The binder covers a patch of β-sheet on 5-hydroxyisourate hydrolase, together with the loops beside it and the target's C-terminal tail. It is an 80-residue minibinder that meets this surface mainly through helices 3 and 4, with help from helix 2 and a single strand. All structures here are modelled, so every effect on binding is a prediction and not a measurement.

Target sequence: MSSGATQRLQTLQRHVGSREVGGQISPPPGAKGRGMEPGSSPLTTHVLDTASGLPAQGLYLRLSRLEDRGQQWTELKNSCTDHDGRCPGLLPPGQMKAGTYKLSFDTKGYWQKRGQESFYPYVEVVFTITNETHKFHVPLLLSPWSYTTYRGS

Starting binder: MEILEKEFTKEEIEEIEKRGKEYQKKRGGSEVITNVVSDKKAQEEMAKAMKRFYKYAKKVKNKEDIYEALFFFFDLIKNQ

Here is the predicted structure of the unmutated complex.
């Protein structure tokens, strides 16, 4: 039972209460055009190779969104992690819509280049965005026989 | 804590917890959603890997989310 039950067993949510504490934290409005900088992606990942203890460079991944009344995955981005294990520009600013997304990591290919057998042919992380104004970080801690993900900052 | 103390000193644990929390605060706080798919053996191997990531983080400029990952891992182990 590797898909649905796992996705539902351990979803712990701590809301970002600091933003709701009496409305105190309100960053000043930026100058015009500040929200369109290339590094201001609303969705990021970072893949850390727990076998080597280094970022996972050269891991192919795809970002998809569930569309067509929940019937079709539409690919939004096809990418490869850089030297730091990151994918800059995974989702451009302003492109996040509420909905269900999937990050698909081609982990078997990654491990084959390293001479490792992998228990998982892919790793897919499916998650739902309800607040389009927030930024989301979905990292992956990856080994040949295990993976861990969480919603980061 | 036994897993963490095999790889990290008390000073390192304190640093990671302090810096990880600071980095989360700079990004406007954090939410933790745990989808745990690992066994005890994987946790031990991950602790060793986390020590290597700690050493890597000390050598690079773009390190904030690595400290967040370390902090999250510590929290995950404490609550397992």

Each mutant is made from the incumbent, the best design so far, and compared with it. Target residues are always called such; all others belong to the binder.

Mutant: Q24M; predicted classification: affinity-neutral. In helix 2, glutamine and methionine alike only graze target S153, which may be why polarity matters little here. R52 loses a hydrogen bond to the backbone of target S52 at no evident cost. The starting design remains the incumbent.

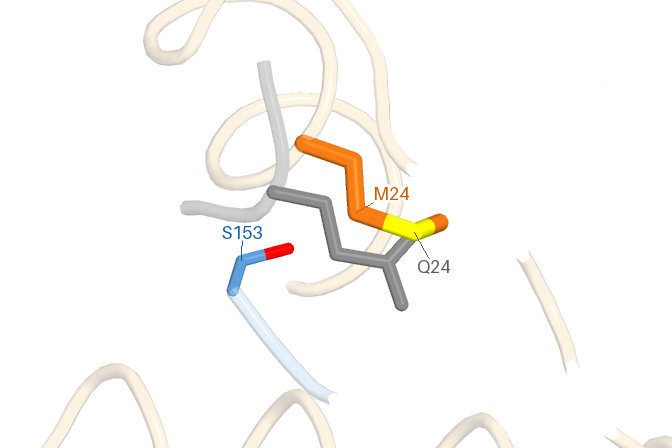
Q24M beside target S153, with the old side chain in gray, the new in orange and the target in blue. The close-ups each come from a single predicted structure, whose polar contacts are dashed; a bond that most other predictions lack is treated as absent in the text.

The I33L/F53D mutant is predicted to bind the target worse. In the incumbent, I33 on the strand rests against target T11 and L12, while F53 in helix 3 lies across target L48, D49, T50, G53 and L54. The mutant cannot be placed reliably. Burying a carboxylate in place of that ring is probably costly, but the two substitutions cannot be separated.

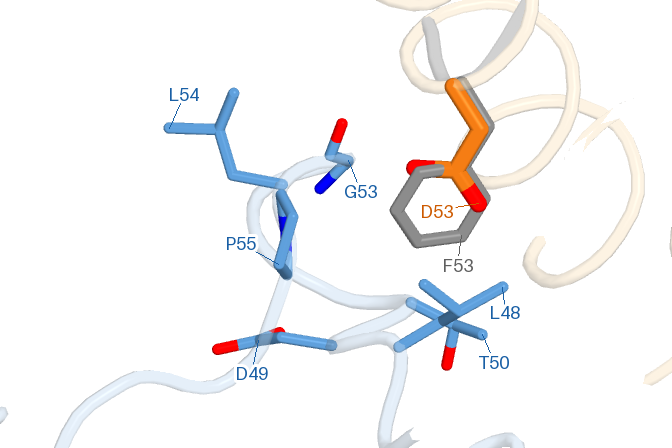
F53D, laid onto the earlier pose, with target L48, D49, T50, G53, L54 and P55.

D65Y yields a binder expected to grip the target less firmly than the incumbent. D65, in helix 4, hydrogen-bonds to target H46 and forms a salt bridge with target R86. No dependable complex emerges for tyrosine, which is bulkier and uncharged, and presumably a poor partner for the arginine.

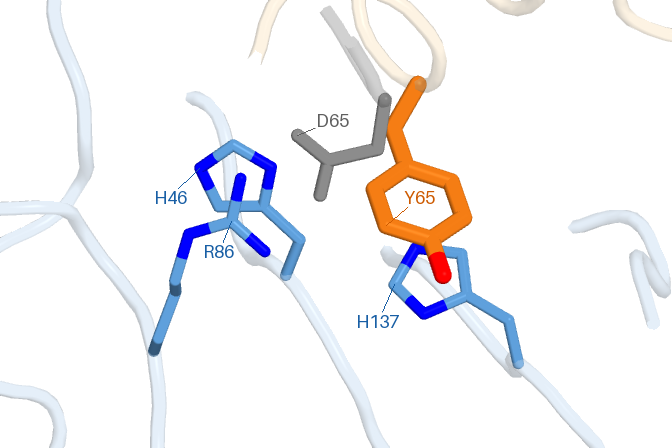
D65Y with target H46, R86 and H137.

Engineered into the incumbent, Y23R/A42Q greatly tightens predicted binding. Neither original residue has a steady contact with the target. Now, in a shifted pose, R23 in helix 2 meets target S153, and Q42 in helix 3 lies against target W145. Arginine may suit the carboxylate that ends the target chain, and glutamine reaches farther than alanine, though this mutant cannot divide the credit. Both substitutions are carried forward.

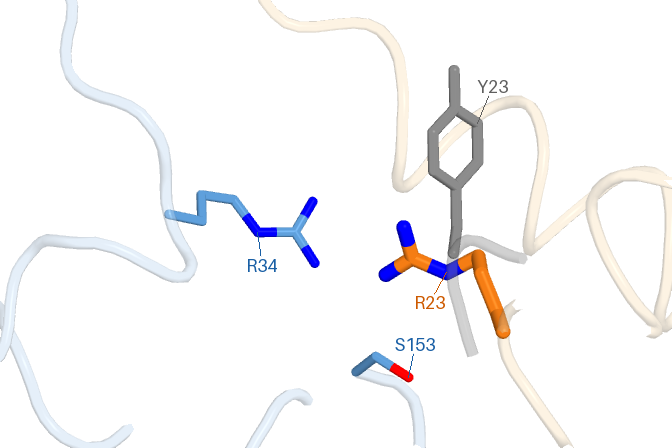
Y23R with target R34 and S153, the old binder laid onto the new pose.

As a result of Y56T, predicted affinity is essentially neither gained nor lost. Y56, in helix 3, leans on target P55 and hydrogen-bonds to target D84; threonine does neither. The binder moves, losing hydrogen bonds to target H46 and R86 while bringing N35 against target Y147. The tyrosine seems dispensable, but the incumbent stands.

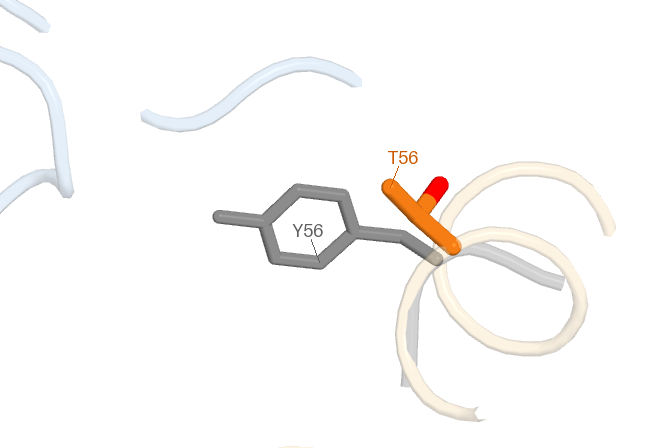
Y56T, with the old binder laid onto the new pose and no target residue near enough to draw.

Mutant: R23Y/A49L; predicted classification: strongly affinity-reducing. The pair removes the arginine that touches target S153 and enlarges a helix 3 alanine sitting against target T50. No trustworthy pose results. Loss of the tail contact, crowding by leucine, or both could be responsible.

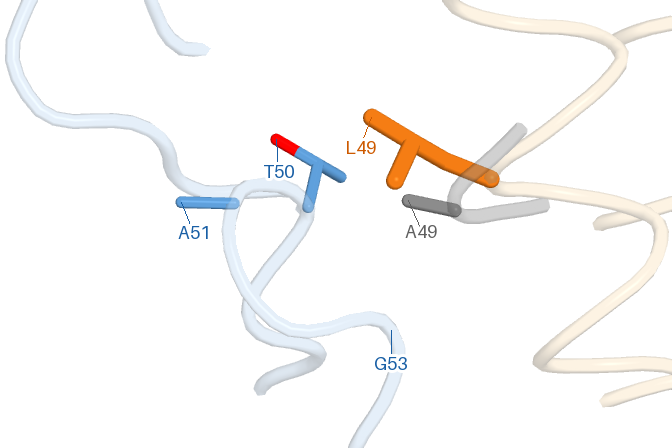
A49L with target T50, A51 and G53.

Here is the deal with E45I: it is predicted to bind the target better. The helix 3 glutamate only brushes target T50, whereas isoleucine settles against target A51 and W145. As the pose adjusts, M46 also reaches target W145, and the G29 backbone hydrogen-bonds to target R151. A compact, branched hydrocarbon plausibly fits beside a methyl group and an indole better than a carboxylate does. E45I joins the incumbent.

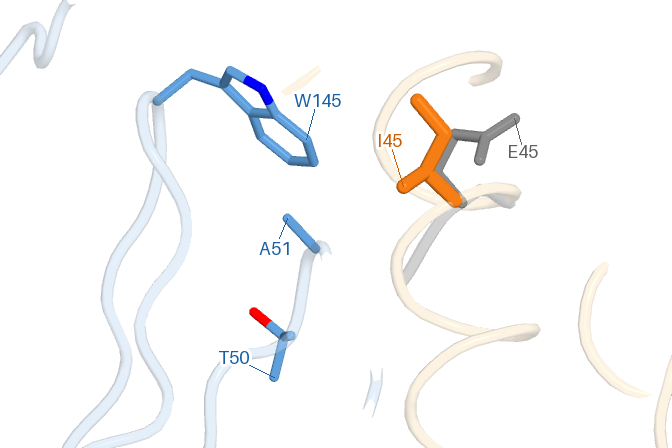
E45I with target T50, A51 and W145.

R23H yields a binder predicted to hold the target far less firmly. In the incumbent, R23 lies against target S153 and hydrogen-bonds to its backbone. Histidine keeps no steady contact, and the G29 bond to target R151 and the packing of E68 on target S153 disappear too. Shorter and mostly neutral, histidine probably cannot secure the tail.

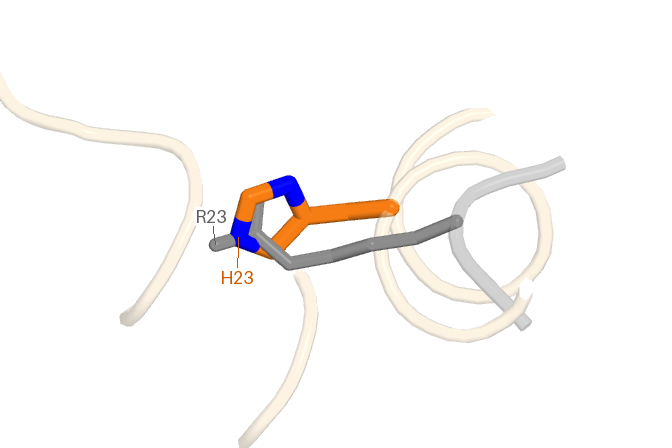
R23H, with the old binder laid onto the new pose and no target residue within drawing range.

Introduced into the incumbent, M46W/Y56N sharply loosens predicted binding. It replaces two helix 3 residues: the methionine against target W145 and the tyrosine that meets target P55 and D84. The new contacts are too uncertain to describe. Since position 56 tolerates threonine, suspicion falls on the bulky tryptophan, although asparagine is not cleared.

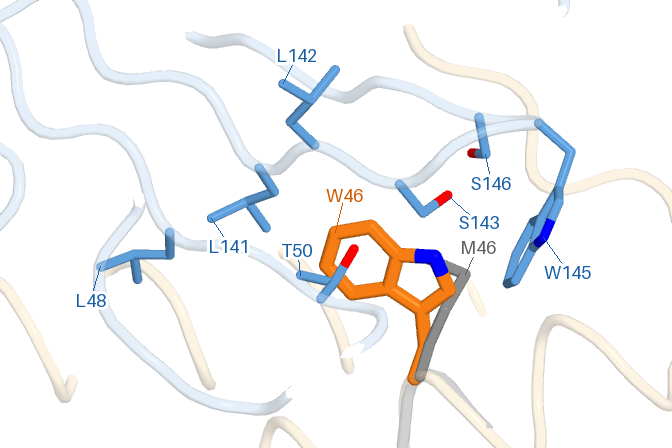
M46W, laid onto the earlier pose, with target residues including L48, T50, L141 and W145.

As a result of I45L/F72I, computed affinity is lost. Leucine gives up the isoleucine's contacts with target A51 and W145 and merely skims target T50. In helix 4, I72 still meets target Y150, as phenylalanine does. The shifted binder gains hydrogen bonds to target K135 and S146 but parts M46 from target W145. Side-chain shape at 45 may matter, though the missing ring at 72 could also contribute.

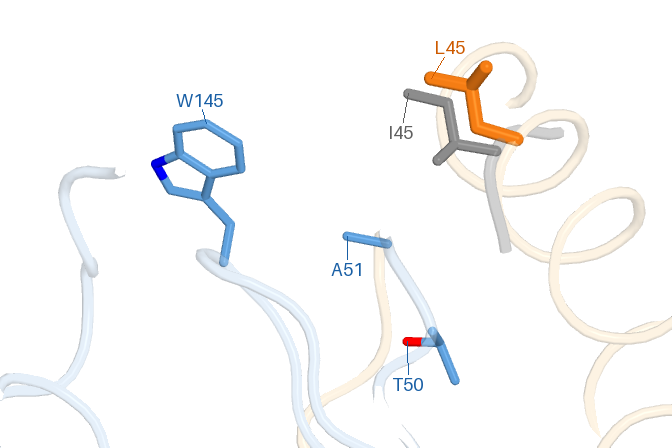
I45L with target T50, A51 and W145.

Mutant: V37F; predicted classification: strongly affinity-reducing. In the loop after the strand, valine hardly reaches target W145, and phenylalanine makes only glancing contact with target S146 and T148. The larger change lies elsewhere: the pose shifts, and E31 and I33 lose their backbone pairing with target R151 and T149. Accommodating the ring seems to pull the binder's strand from its partner.

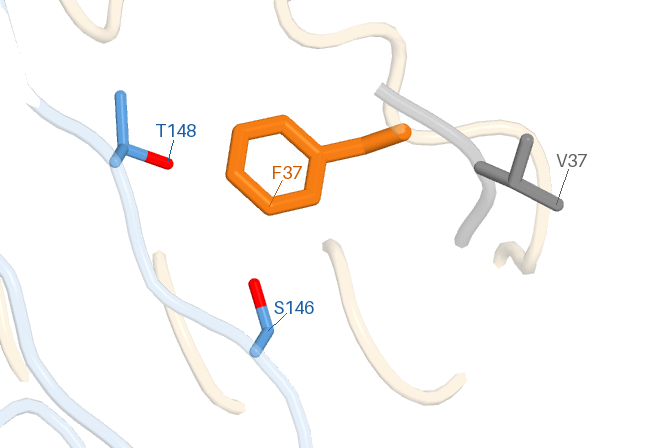
V37F with target S146 and T148, the old binder laid onto the new pose.

The F53H mutant is expected to bind the target much worse. Histidine keeps most of the phenylalanine's neighbours, drops target P55, and adds hydrogen bonds to the backbone of target D49 and G53. Yet the binder moves, and G29 and E31 lose their bonds to target R151. This leucine-lined patch apparently prefers a nonpolar ring; new hydrogen bonds need not repay the cost of stripping water from a polar one.

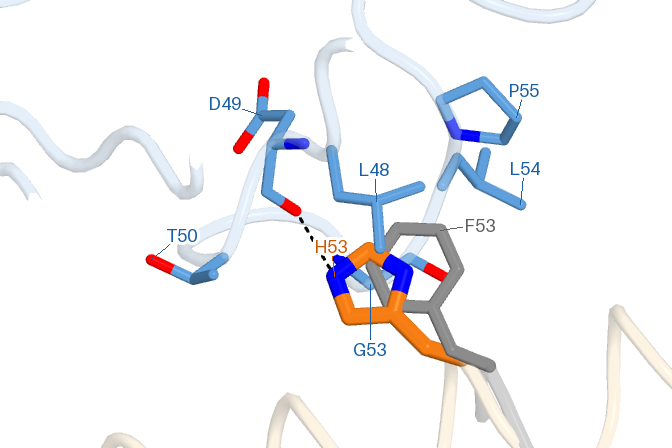
F53H with target L48, D49, T50, G53, L54 and P55.

R52E yields a binder with a far weaker modelled grip than the incumbent's. From helix 3, arginine donates a hydrogen bond to the backbone of target S52 and covers target G53. Glutamate cannot donate that bond and may be repelled by nearby target D49, but there is no reliable complex against which to check this.

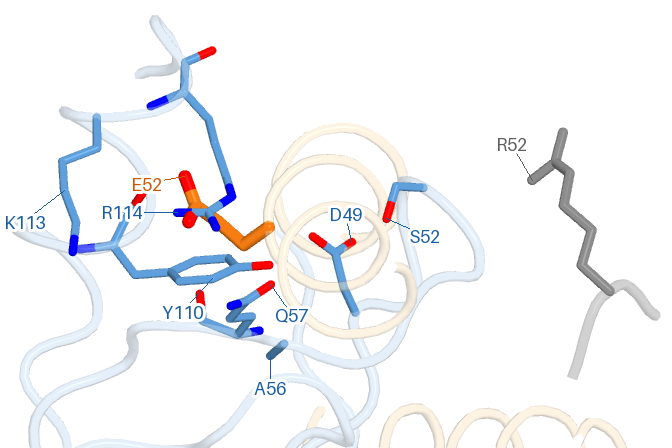
R52E, laid onto the earlier pose, with target residues including D49, S52, K113 and R114.

Built into the incumbent, S38P tightens predicted binding. Serine in this loop scarcely touches target W145, and proline adds only a brush with target S146. The gains are next door: the N35 backbone hydrogen-bonds to target Y120 and S146, and V36 packs against target F119. Proline restricts the backbone and may hold the loop in a shape that presents these neighbours. S38P is carried forward.

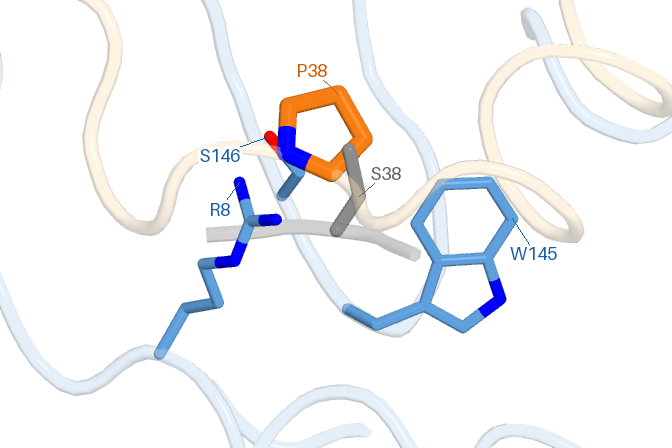
S38P with target R8, W145 and S146, the old binder laid onto the new pose.

With M46S, much predicted affinity is lost. Methionine spans target T50 and W145, while serine offers only a hydrogen bond to the backbone of target T50. More distant contacts with target F119, R86 and H137 also go. Read alongside the earlier tryptophan mutant, this suggests a space suited to a flexible, medium-sized nonpolar side chain.

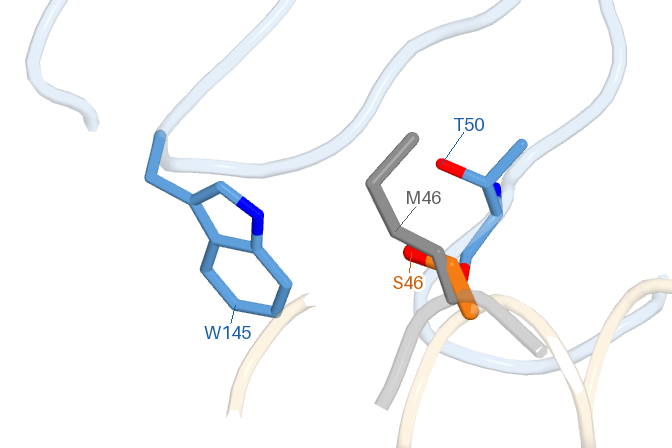
M46S with target T50 and W145.

Mutant: S30R/I66W; predicted classification: strongly affinity-reducing. On the strand, S30 bonds through its backbone to target H15 and V16, and through its hydroxyl to the backbone of target R151. I66, in helix 4, rests on target H46. The mutant finds no convincing placement. Both replacements are much larger, and either might overfill its site.

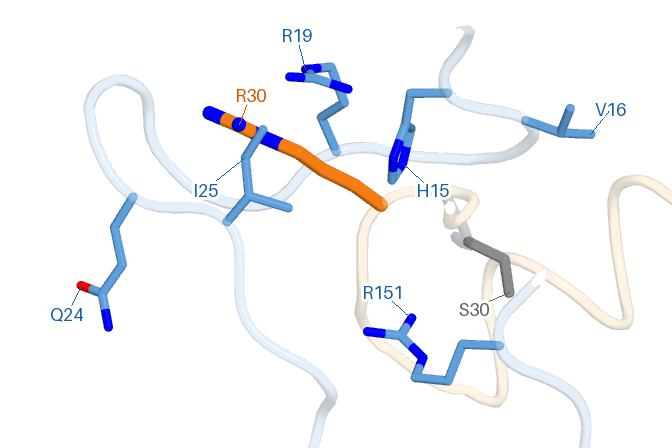
S30R, laid onto the earlier pose, with target residues including H15, V16, R19 and R151.

Now take Q42A: it is predicted to bind the target far worse. Alanine still touches target W145, but the pose shifts, S30 and V32 lose backbone pairing with target V16 and R14, and I33 leaves target Q13. This reversion shows that glutamine contributes on its own account, although its local contacts do not explain why.

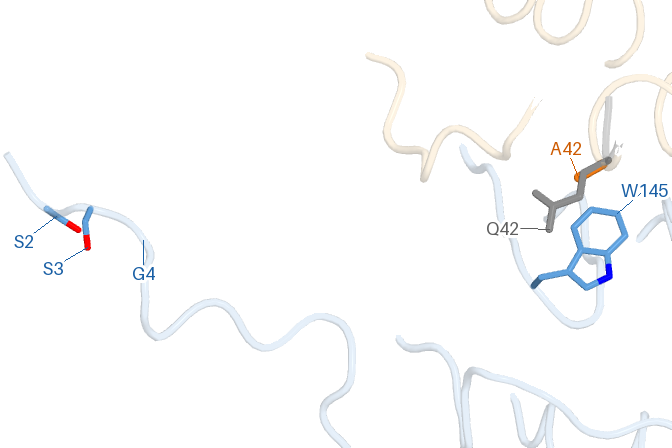
Q42A with target S2, S3, G4 and W145.

V32Y/I45F yields a binder computed to grip the target far less firmly. V32 pairs with the backbone of target R14 and nestles against target V16 and Y150; tyrosine only grazes target T149 and Y150. F45 likewise trades packing on target A51 and W145 for faint contact with target T50 and A51. The binder shifts and S30 loses hydrogen bonds. Either ring, or both, may be too large.

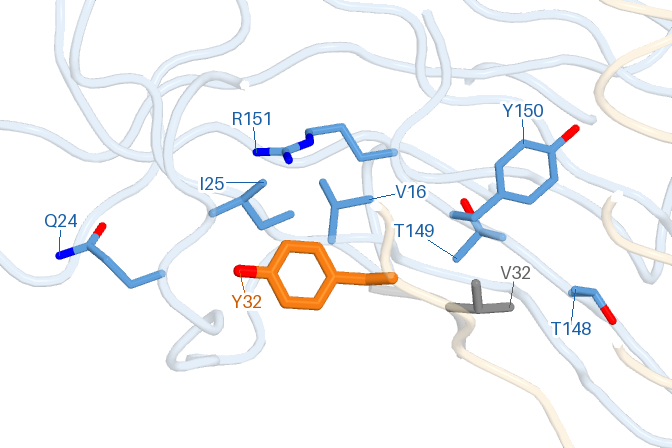
V32Y with target residues including V16, T149, Y150 and R151.

Placed in the incumbent, A69T greatly loosens predicted binding. The helix 4 alanine sits at the edge of contact with target L48, L141 and Y150. Threonine presses on both leucines and hydrogen-bonds to the tyrosine, but the binder shifts, and S30, V32 and T34 unpair from target V16, R14 and L12. The extra bulk probably acts as a wedge, adding local contacts at the strand's expense.

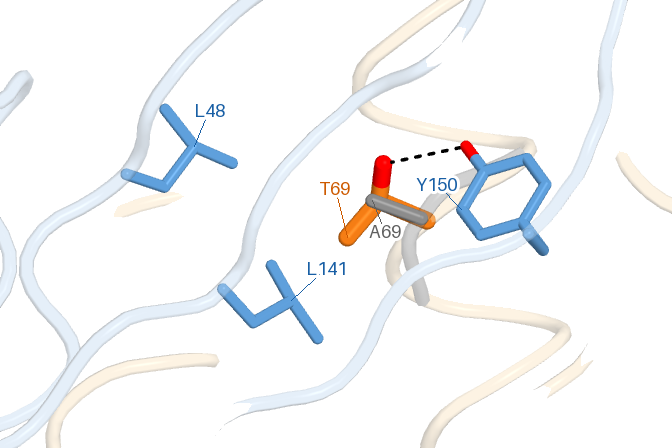
A69T with target L48, L141 and Y150.

The best design overall is the start plus Y23R/S38P/A42Q/E45I. It is predicted to bind far better than the start, and its interface is modelled with confidence.

Final binder: MEILEKEFTKEEIEEIEKRGKERQKKRGGSEVITNVVPDKKQQEIMAKAMKRFYKYAKKVKNKEDIYEALFFFFDLIKNQ

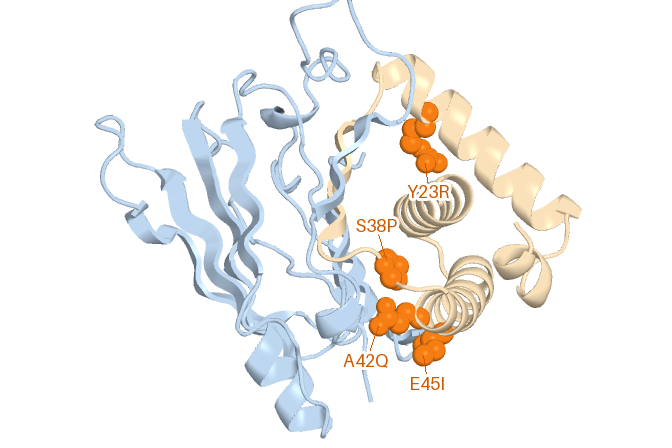
The final complex, with the target in pale blue, the binder in pale orange and the side chains that differ from the start as orange spheres.

For this target, the predictions favor a binder whose residues 30 to 36 pair by backbone hydrogen bonds with target Q10 to V16 on one side and target Y147 to R151 on the other. Several large losses coincide with breaks in this pairing, even when the substitution lies elsewhere. The following loop does better with proline at 38, and with valine rather than phenylalanine at 37.

On helix 3, they favor glutamine at 42, isoleucine at 45 and methionine at 46 around target W145, arginine at 52 for the backbone of target S52, and phenylalanine at 53 over target L48 and L54. Aspartate at 65 suits target H46, R86 and H137. Arginine is preferred at 23, near the target's tail, although it is not among the final model's direct contacts. Positions 24 and 56 each tolerate the one substitution tested alone.

The predictions argue against polar replacements at 46 and 53, charge reversal at 52, and threonine in place of the small alanine at 69. Larger side chains at 30, 32, 45, 46, 49 and 66 are also suspect, though that evidence comes only from paired substitutions. An added contact is seldom favored when it comes at the price of the strand's pairing.